A phenylalanine sits midway along an exposed β-strand of the target, a protein acetyllysine N-acetyltransferase from Campylobacterales. A 63-residue minibinder is modelled against this strand and the helices around it. Every structure here is computed, and every verdict on binding is a prediction drawn from the modelled interface rather than a measurement.

Target sequence: MKNIMILSGAGLSAPSGFKIFKDNDGLLEEYDVIEVCSATGFRKNPKKVLDFYDVRRMQLQNVKPNHAHEKIAQLKEKWGKNLFVITQNVDDLLERAGCKDVVHLHGFLPELRCLKCEGIFNIGYEKITDKQCLKCKSKDLRHNIVMFEEQAPVYATLYSLLNQTSLFISIGTSGAFTCRALCFNV

Starting binder: QKIKFPFDDGIPIYVYLRDKKTKKLKQAYFLFFDDDNLIIYVRDDDDDDDFKERKIDLFDDDF

Structure prediction before any mutation:
Amino acid sequence: MKNIMILSGAGLSAPSGFKIFKDNDGLLEEYDVIEVCSATGFRKNPKKVLDFYDVRRMQLQNVKPNHAHEKIAQLKEKWGKNLFVITQNVDDLLERAGCKDVVHLHGFLPELRCLKCEGIFNIGYEKITDKQCLKCKSKDLRHNIVMFEEQAPVYATLYSLLNQTSLFISIGTSGAFTCRALCFNV
Amino acid sequence: QKIKFPFDDGIPIYVYLRDKKTKKLKQAYFLFFDDDNLIIYVRDDDDDDDFKERKIDLFDDDF
Repeated sequence: MKNIMILSGAGLSAPSGFKIFKDNDGLLEEYDVIEVCSATGFRKNPKKVLDFYDVRRMQLQNVKPNHAHEKIAQLKEKWGKNLFVITQNVDDLLERAGCKDVVHLHGFLPELRCLKCEGIFNIGYEKITDKQCLKCKSKDLRHNIVMFEEQAPVYATLYSLLNQTSLFISIGTSGAFTCRALCFNV
Repeated sequence: QKIKFPFDDGIPIYVYLRDKKTKKLKQAYFLFFDDDNLIIYVRDDDDDDDFKERKIDLFDDDF
């Protein structure tokens, strides 16, 4: 049996009503996105950035998996190790639909990362406030999401699995960018 | 040309097949998906107006 990869992006989760760069007044402008989603913006105003991701993390509770998430989960159950499920999305809607072994290229909203020891742990839908690293007890925590100006180490996994893939399916993103334009060292 | 999965939501889908000779992923034209199978139309040549429809069977070593 040959291997299949499904890569998904923002279009997968848009029908569920979740968009990471949306506020109460609609989609954020590109300038505002850079302010809350770049390493430079995080250094300038860490509270603003952490609060932005807290809002998005809690917002996940108010949305549900859609038919596309459920179909992908069903395919993963049927095809097991021969289906690689990779996503650019940071939401948990694939997991909540029952999809196992989801690879998140840009990180995962329910997770925090410790800035002292690099430990990663799950806080579900809670705020980062008053949390401590479960490993080293540091309060120096951040969202476990790749920002502009940061390395995306999970792309090495994508490229390794892509080399083993006979059928590549892009859902809710073009995929051509991932296959052709991201020929950078990681 | 892309064709929706049988989802209500209009999510765009693009499909690529690994070419056995070149080892490169080449775009295929996806037309529909049934409940248990993926059906892919593959255009073999830019100068050929004929389409080849084929059912992708995941247990088939020849796709």

That phenylalanine is Phe168. The binder's first strand runs alongside it, with binder Pro12, Tyr14, Tyr16 and Arg18 making backbone hydrogen bonds to target Gly172, Ser170, Phe168 and Ser166, respectively. Other binder residues meet a helical face carrying target Lys71, Leu75, Lys78 and Trp79. Each step mutates the template, meaning the best design so far.

## Step 1: Positions 14 and 58

With Tyr14→Val and Leu58→Asp, the design is predicted to bind worse. Val14 keeps the backbone bond to target Ser170 but loses the ring's packing against Ser170 and Ser174. In a binder loop, Asp58 gives up leucine's contact with target Ile4 and Trp79, a greasy patch ill suited to a charge. Either loss could be responsible, and the starting design remains the template.

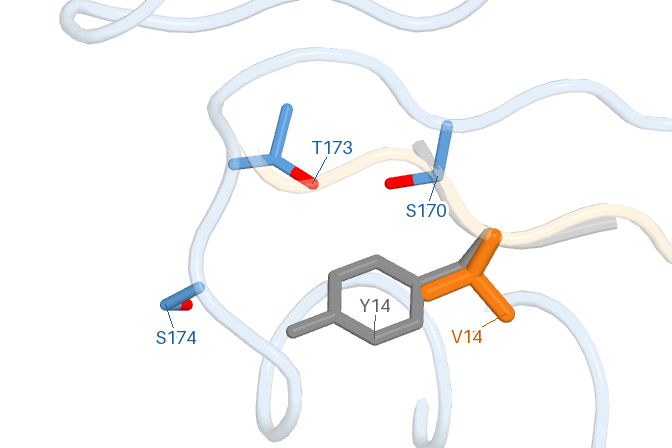
Tyr14→Val, with the old side chain in gray, the new one in orange, and target Ser170, Thr173 and Ser174 in blue. Throughout, dashed lines are the polar contacts of just the one model drawn; the text goes by what most predictions agree on, which may be fewer bonds.

## Step 2: Positions 36 and 62

Asp36→Glu and Asp62→Pro together increase predicted affinity greatly. Both lie in loops. Position 36 trades a salt bridge with target Lys78 for a backbone hydrogen bond to Lys71. Asp62 has no lasting partner, whereas proline's nonpolar ring rests on target Ile4 and Trp79.

The binder also repositions: its Leu38, Ile56 and Leu58 gain target Lys71, Leu167 and Leu75, respectively, while its Ile13, Leu17 and Phe33 lose packing. A better hydrophobic fit may explain the gain, but neither mutation can be credited alone. Both enter the template.

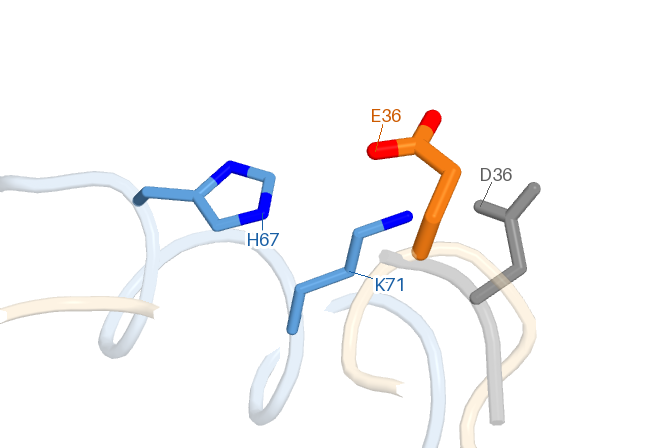
Asp36→Glu near target His67 and Lys71, with the old binder laid onto the new pose.

## Step 3: Position 16

The Tyr16→Phe variant is predicted to bind better. This first-strand residue keeps its backbone bond and packing with target Phe168, and now reaches Thr178 and Leu182 too. Removing the hydroxyl probably lets the ring settle into these largely nonpolar surroundings. Nearby, binder Tyr14 gains contact with target Gly175, and binder Leu17 regains target Leu167. Phe16 is carried forward.

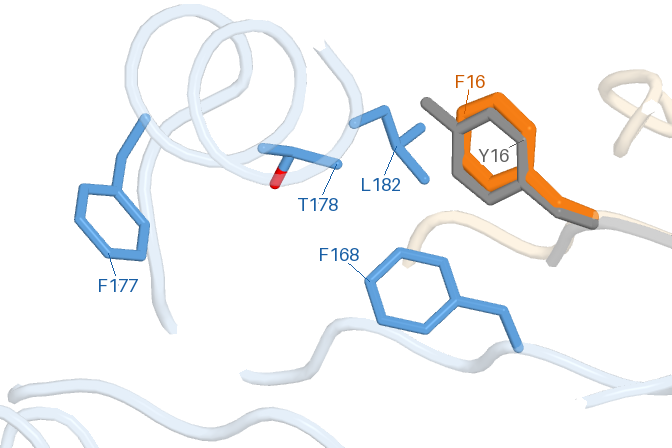
Tyr16→Phe among target Phe168, Phe177, Thr178 and Leu182.

## Step 4: Positions 14 and 60

Combining Tyr14→Asn with Asp60→Gly makes the design much less likely to bind, by the model. The template's Tyr14 lies against target Ser170 and Gly175 and hydrogen-bonds to the Gly175 backbone. Asparagine keeps the strand pairing and adds a hydrogen bond to Ser170, but loses those tyrosine contacts. Gly60 drops a glancing contact with target Lys78, and the binder moves. This step cannot separate the two effects, and neither mutation is kept.

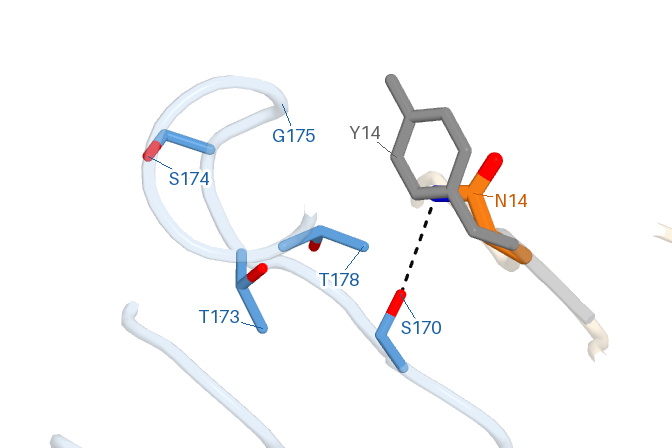
Tyr14→Asn beside target Ser170, Ser174 and Gly175.

## Step 5: Position 60

Asp60→Gly alone sharply decreases predicted affinity. The aspartate only brushes target Lys78, so its direct contact explains little. However, the binder shifts, taking its Leu38 off target Lys71 and Leu75 and its Ile56 off target Leu167. Glycine's flexibility may loosen a loop that helps position these residues. Asp60 stays.

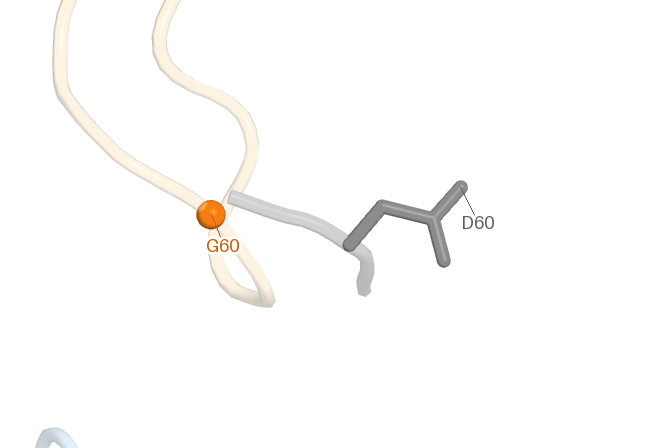
Asp60→Gly, with the old binder overlaid on the new pose and no target residue close enough to draw.

## Step 6: Positions 14 and 17

A design carrying Tyr14→Asn and Leu17→His is predicted to bind far worse. Asn14 retains only the backbone bond to target Ser170. Further along the strand, leucine's packing against target Leu167 gives way to a more polar histidine that merely grazes Ser166 and Leu167. The pose changes, and binder Leu38 and Ile40 lose their packing. Both mutations thin the strand's side-chain contacts, so either may contribute. The template is unchanged.

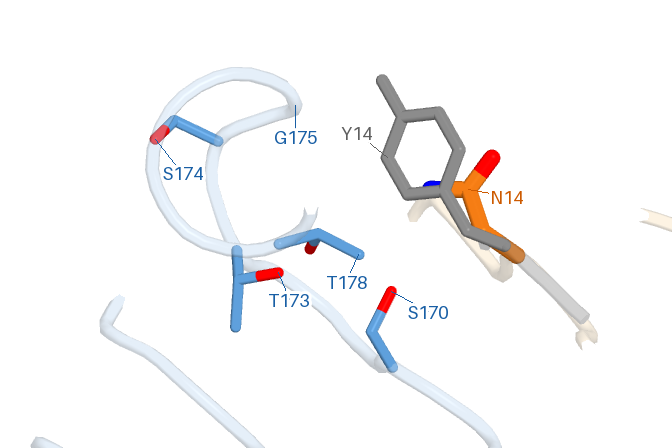
Tyr14→Asn with target Ser170, Gly175 and Thr178.

## Step 7: Positions 14 and 53

Pairing Tyr14→Asn with Glu53→Lys brings a large decrease in predicted affinity. Asn14 hydrogen-bonds to target Ser170 but lacks tyrosine's packing and its bond to Gly175. Position 53, on the fifth strand, has no stable target contact with either charge. As the binder shifts, its Phe59 leaves target Leu75. Losing tyrosine is the more visible cause, though the charge reversal could act indirectly. Both mutations are dropped.

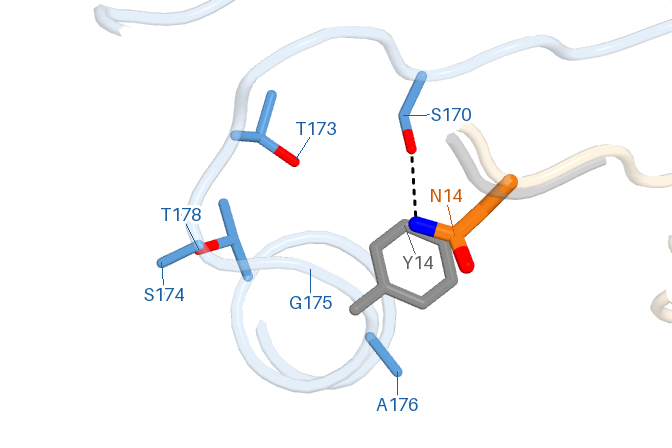
Tyr14→Asn near target Ser170, Gly175 and Ala176.

## Step 8: Position 13

Ile13→Thr leaves the design far less likely to bind, by the model. Both side chains only skim target Ile169, Ser170 and Ile171, so the contacts do not explain the result. One possibility is that a polar hydroxyl is costly beside the target's isoleucines, or within the binder's own fold. The template keeps Ile13.

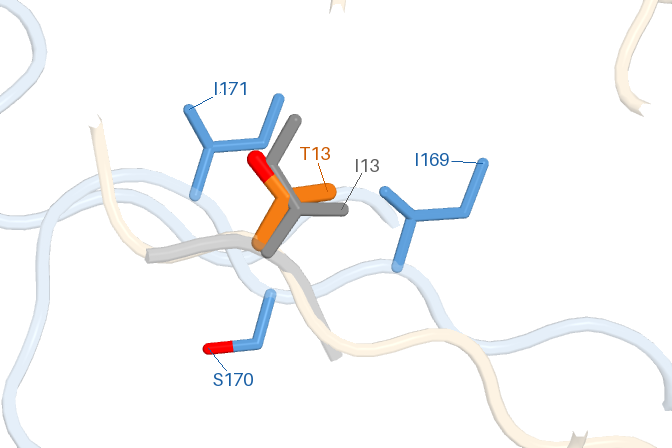
Ile13→Thr opposite target Ile169, Ser170 and Ile171.

## Step 9: Position 14

With Tyr14→Asn as its only mutation, the design is predicted to bind much worse. The backbone bond to target Ser170 survives, but the ring's packing and the bond to Gly175 disappear. The binder moves, and its Leu38, Ile40 and Ile56 lose target Lys71, Ile169 and Leu167, respectively.

This isolates a mutation that steps 4, 6 and 7 test only in pairs. Strand pairing appears insufficient here without a side chain that can lie across the target's surface and reach Gly175. Tyr14 is retained.

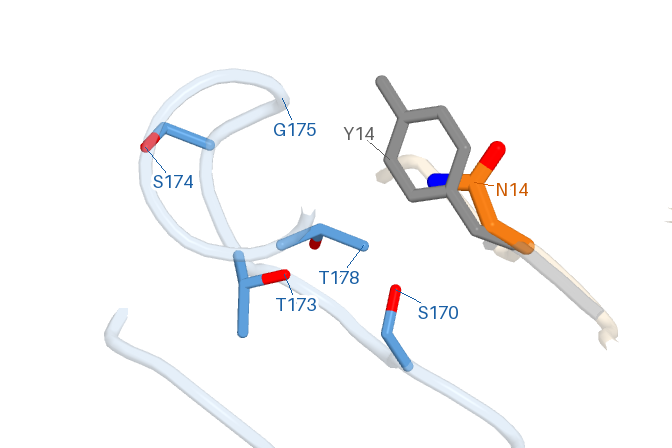
Tyr14→Asn alongside target Ser170, Thr173, Ser174 and Gly175.

## Step 10: Position 3

After Ile3→Ser, predicted affinity decreases steeply. Neither residue at this loop position holds a target contact. Elsewhere, binder Phe63 loses target Asn3, while binder Lys20 moves away from the like charge of target Lys2. These small changes do not account for the drop, although isoleucine might support the binder's fold. Serine is not adopted.

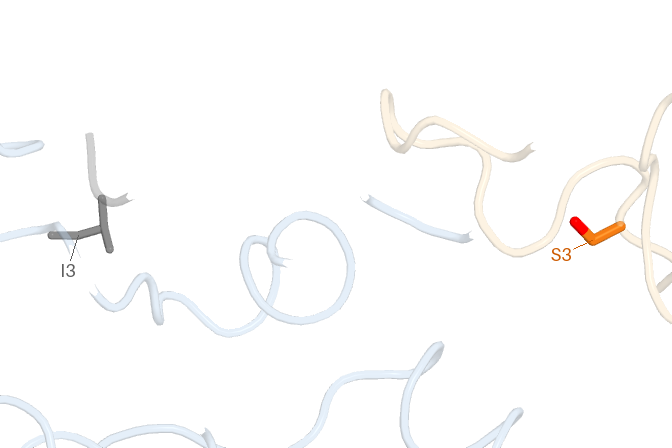
Ile3→Ser, with the old binder superposed on the new pose and no target residue within drawing range.

## Step 11: Position 1

The Gln1→Met variant is much less likely to bind, by the model. Neither terminal residue engages the target, yet the interface rearranges. Binder Leu38 moves from target Lys71 to Lys78, binder Leu58 moves from target Leu75 to Trp79, and binder Ile40 leaves target Ile169. Binder Asp35 gains a salt bridge with target Lys71. The contacts do not reveal why methionine has this effect, and the template stands.

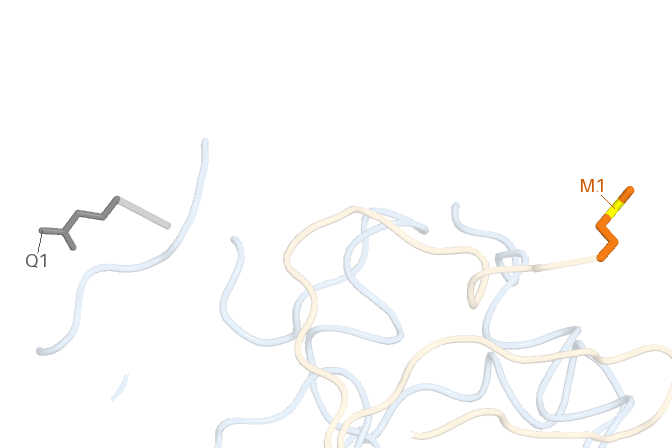
Gln1→Met, with the old binder laid onto the new pose and no target residue near enough to show.

## Step 12: Position 1 again

Gln1→Arg leaves predicted affinity about the same. Arginine, like glutamine, has no steady partner on the target. Glutamine itself thus seems dispensable, and the previous result may be particular to methionine. With no clear gain, the template keeps Gln1.

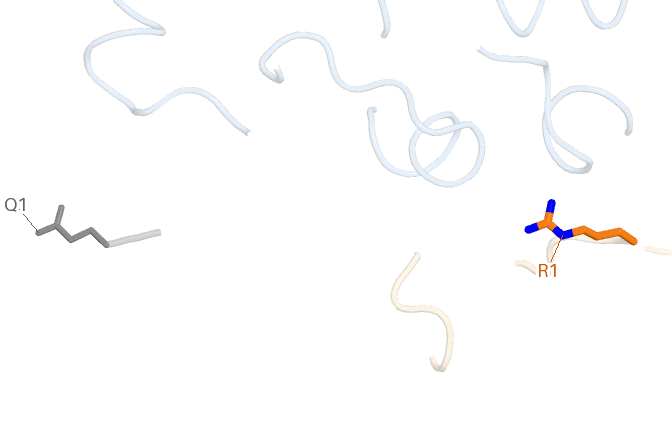
Gln1→Arg, with the old binder overlaid on the new pose and the target too distant to draw.

## Step 13: Positions 13 and 14

With Ile13→Ala and Tyr14→Arg, the design is predicted to bind far worse. Ala13 stays in faint contact with target Ser170 and Ile171 but no longer reaches Ile169. Arg14 preserves the backbone bond to Ser170 without reproducing tyrosine's packing or its bond to Gly175. Length alone seems a poor substitute for the ring, although alanine may share the blame. Neither is carried forward.

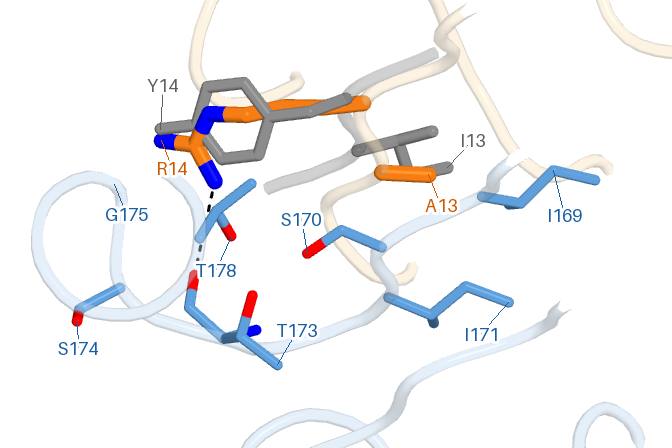
Ile13→Ala and Tyr14→Arg facing target Ile169, Ser170, Ile171 and Gly175.

## Step 14: Position 59

The Phe59→Trp variant is about as likely to bind as the template, by the model. This loop residue already rests against target Leu75 and Lys78. Tryptophan keeps both, adds Gln74 and makes a backbone hydrogen bond to Lys78. The helical face appears to accept either aromatic ring, and extra contacts need not bring a predicted benefit. Phe59 remains.

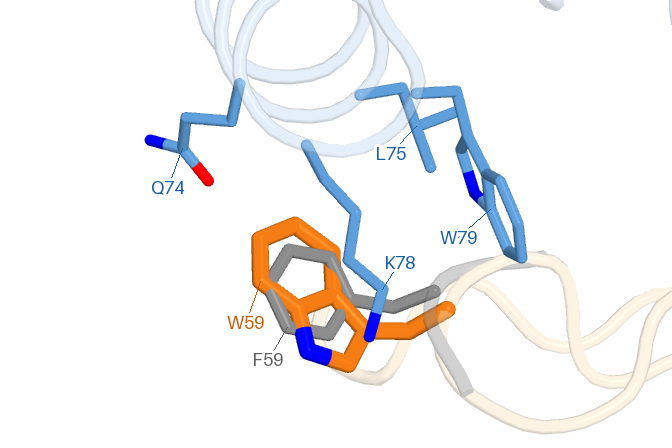
Phe59→Trp against target Gln74, Leu75, Lys78 and Trp79.

## Step 15: Position 8

Asp8→Lys makes essentially no difference to predicted affinity. Neither loop residue contacts the target persistently, which probably explains why reversing the charge is tolerated. Binder Leu25 picks up target Leu182, and binder Lys20 parts from target Lys2, with no evident net benefit. The template retains Asp8.

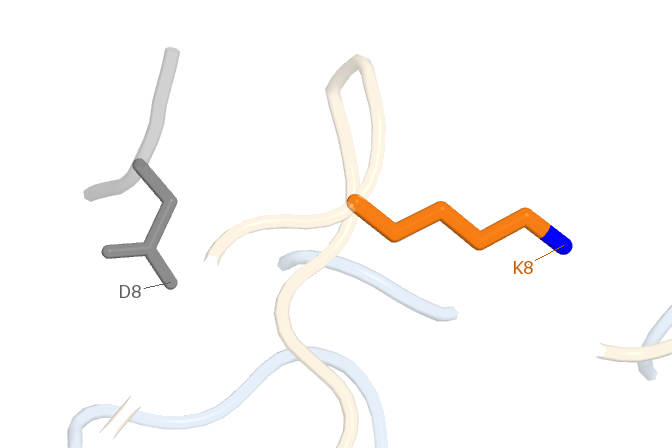
Asp8→Lys, with the old binder superposed on the new pose and no target residue close enough to show.

## Step 16: Position 38

Leu38→Ile greatly decreases predicted affinity. On the fourth strand, leucine lies against target Lys71 and Leu75, whereas isoleucine ends up at Ile4, Trp79 and Leu167 in an altered pose. Binder Ile40 and Ile56 lose target Ile169 and Leu167. The two side chains are equal in size, but isoleucine branches closer to the backbone, so shape probably matters here as well as hydrophobicity. Leu38 stays.

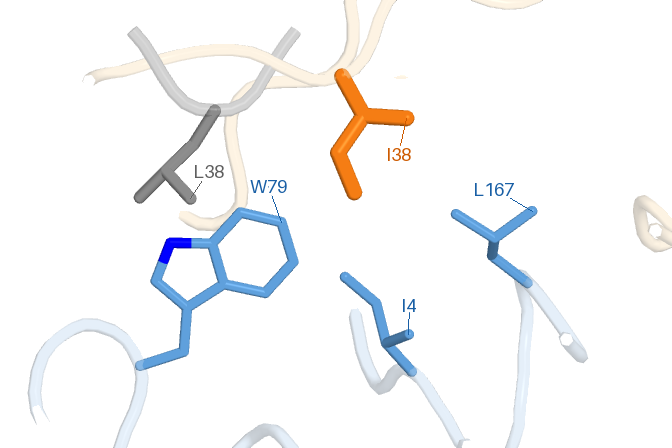
Leu38→Ile with target Ile4, Trp79 and Leu167, the old binder laid onto the new pose.

## Step 17: Positions 13 and 59

Ile13→Gln and Phe59→Leu yield a design that is much less likely to bind, by the model. Gln13 packs against target Ile171, but Leu59 loses the aromatic ring's hold on target Leu75 and Lys78. The binder shifts, costing its Leu38, Ile40 and Ile56 contacts as well. Polarity at 13 and shorter reach at 59 are both plausible causes, and neither mutation is kept.

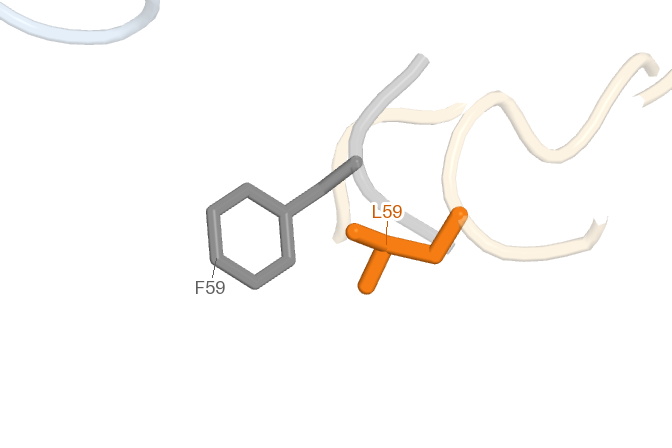
Phe59→Leu, with the old binder overlaid on the new pose and no target residue near enough to draw.

## What this target wants

The best design is the template from step 3, carrying Tyr16→Phe, Asp36→Glu and Asp62→Pro. It is predicted to bind far better than the start, and its interface is modelled with confidence.

Final binder: QKIKFPFDDGIPIYVFLRDKKTKKLKQAYFLFFDDENLIIYVRDDDDDDDFKERKIDLFDDPF

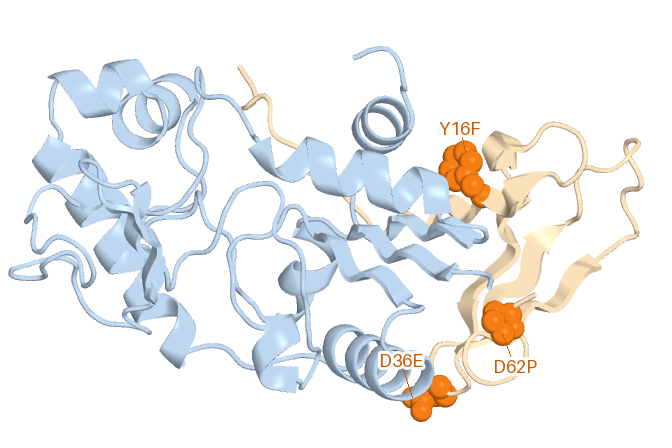
The final complex, with the target in pale blue, the binder in pale orange and the side chains that differ from the start as orange spheres.

The predictions favor a binder that pairs its backbone with target Ser166 through Gly172, using positions 12, 14, 16 and 18. Along this stretch, they prefer isoleucine at 13, tyrosine at 14 to reach target Gly175, and phenylalanine at 16 to meet target Phe168, Thr178 and Leu182. Binder Leu17, Ile40 and Ile56 provide nonpolar cover for target Leu167 and Ile169.

Against the target's helical face, the favored design places leucines at 38 and 58 and an aromatic ring, phenylalanine or tryptophan, at 59. Binder Pro62 covers target Ile4 and Trp79, though its predicted benefit is seen only together with Glu36.

The predictions argue against giving up the ring at 14, a polar residue at 13, isoleucine at 38 and glycine at 60. Away from the interface, they tolerate arginine at 1 and lysine at 8 but disfavor methionine at 1 and serine at 3, so even a position with no target contact needs checking before it is changed.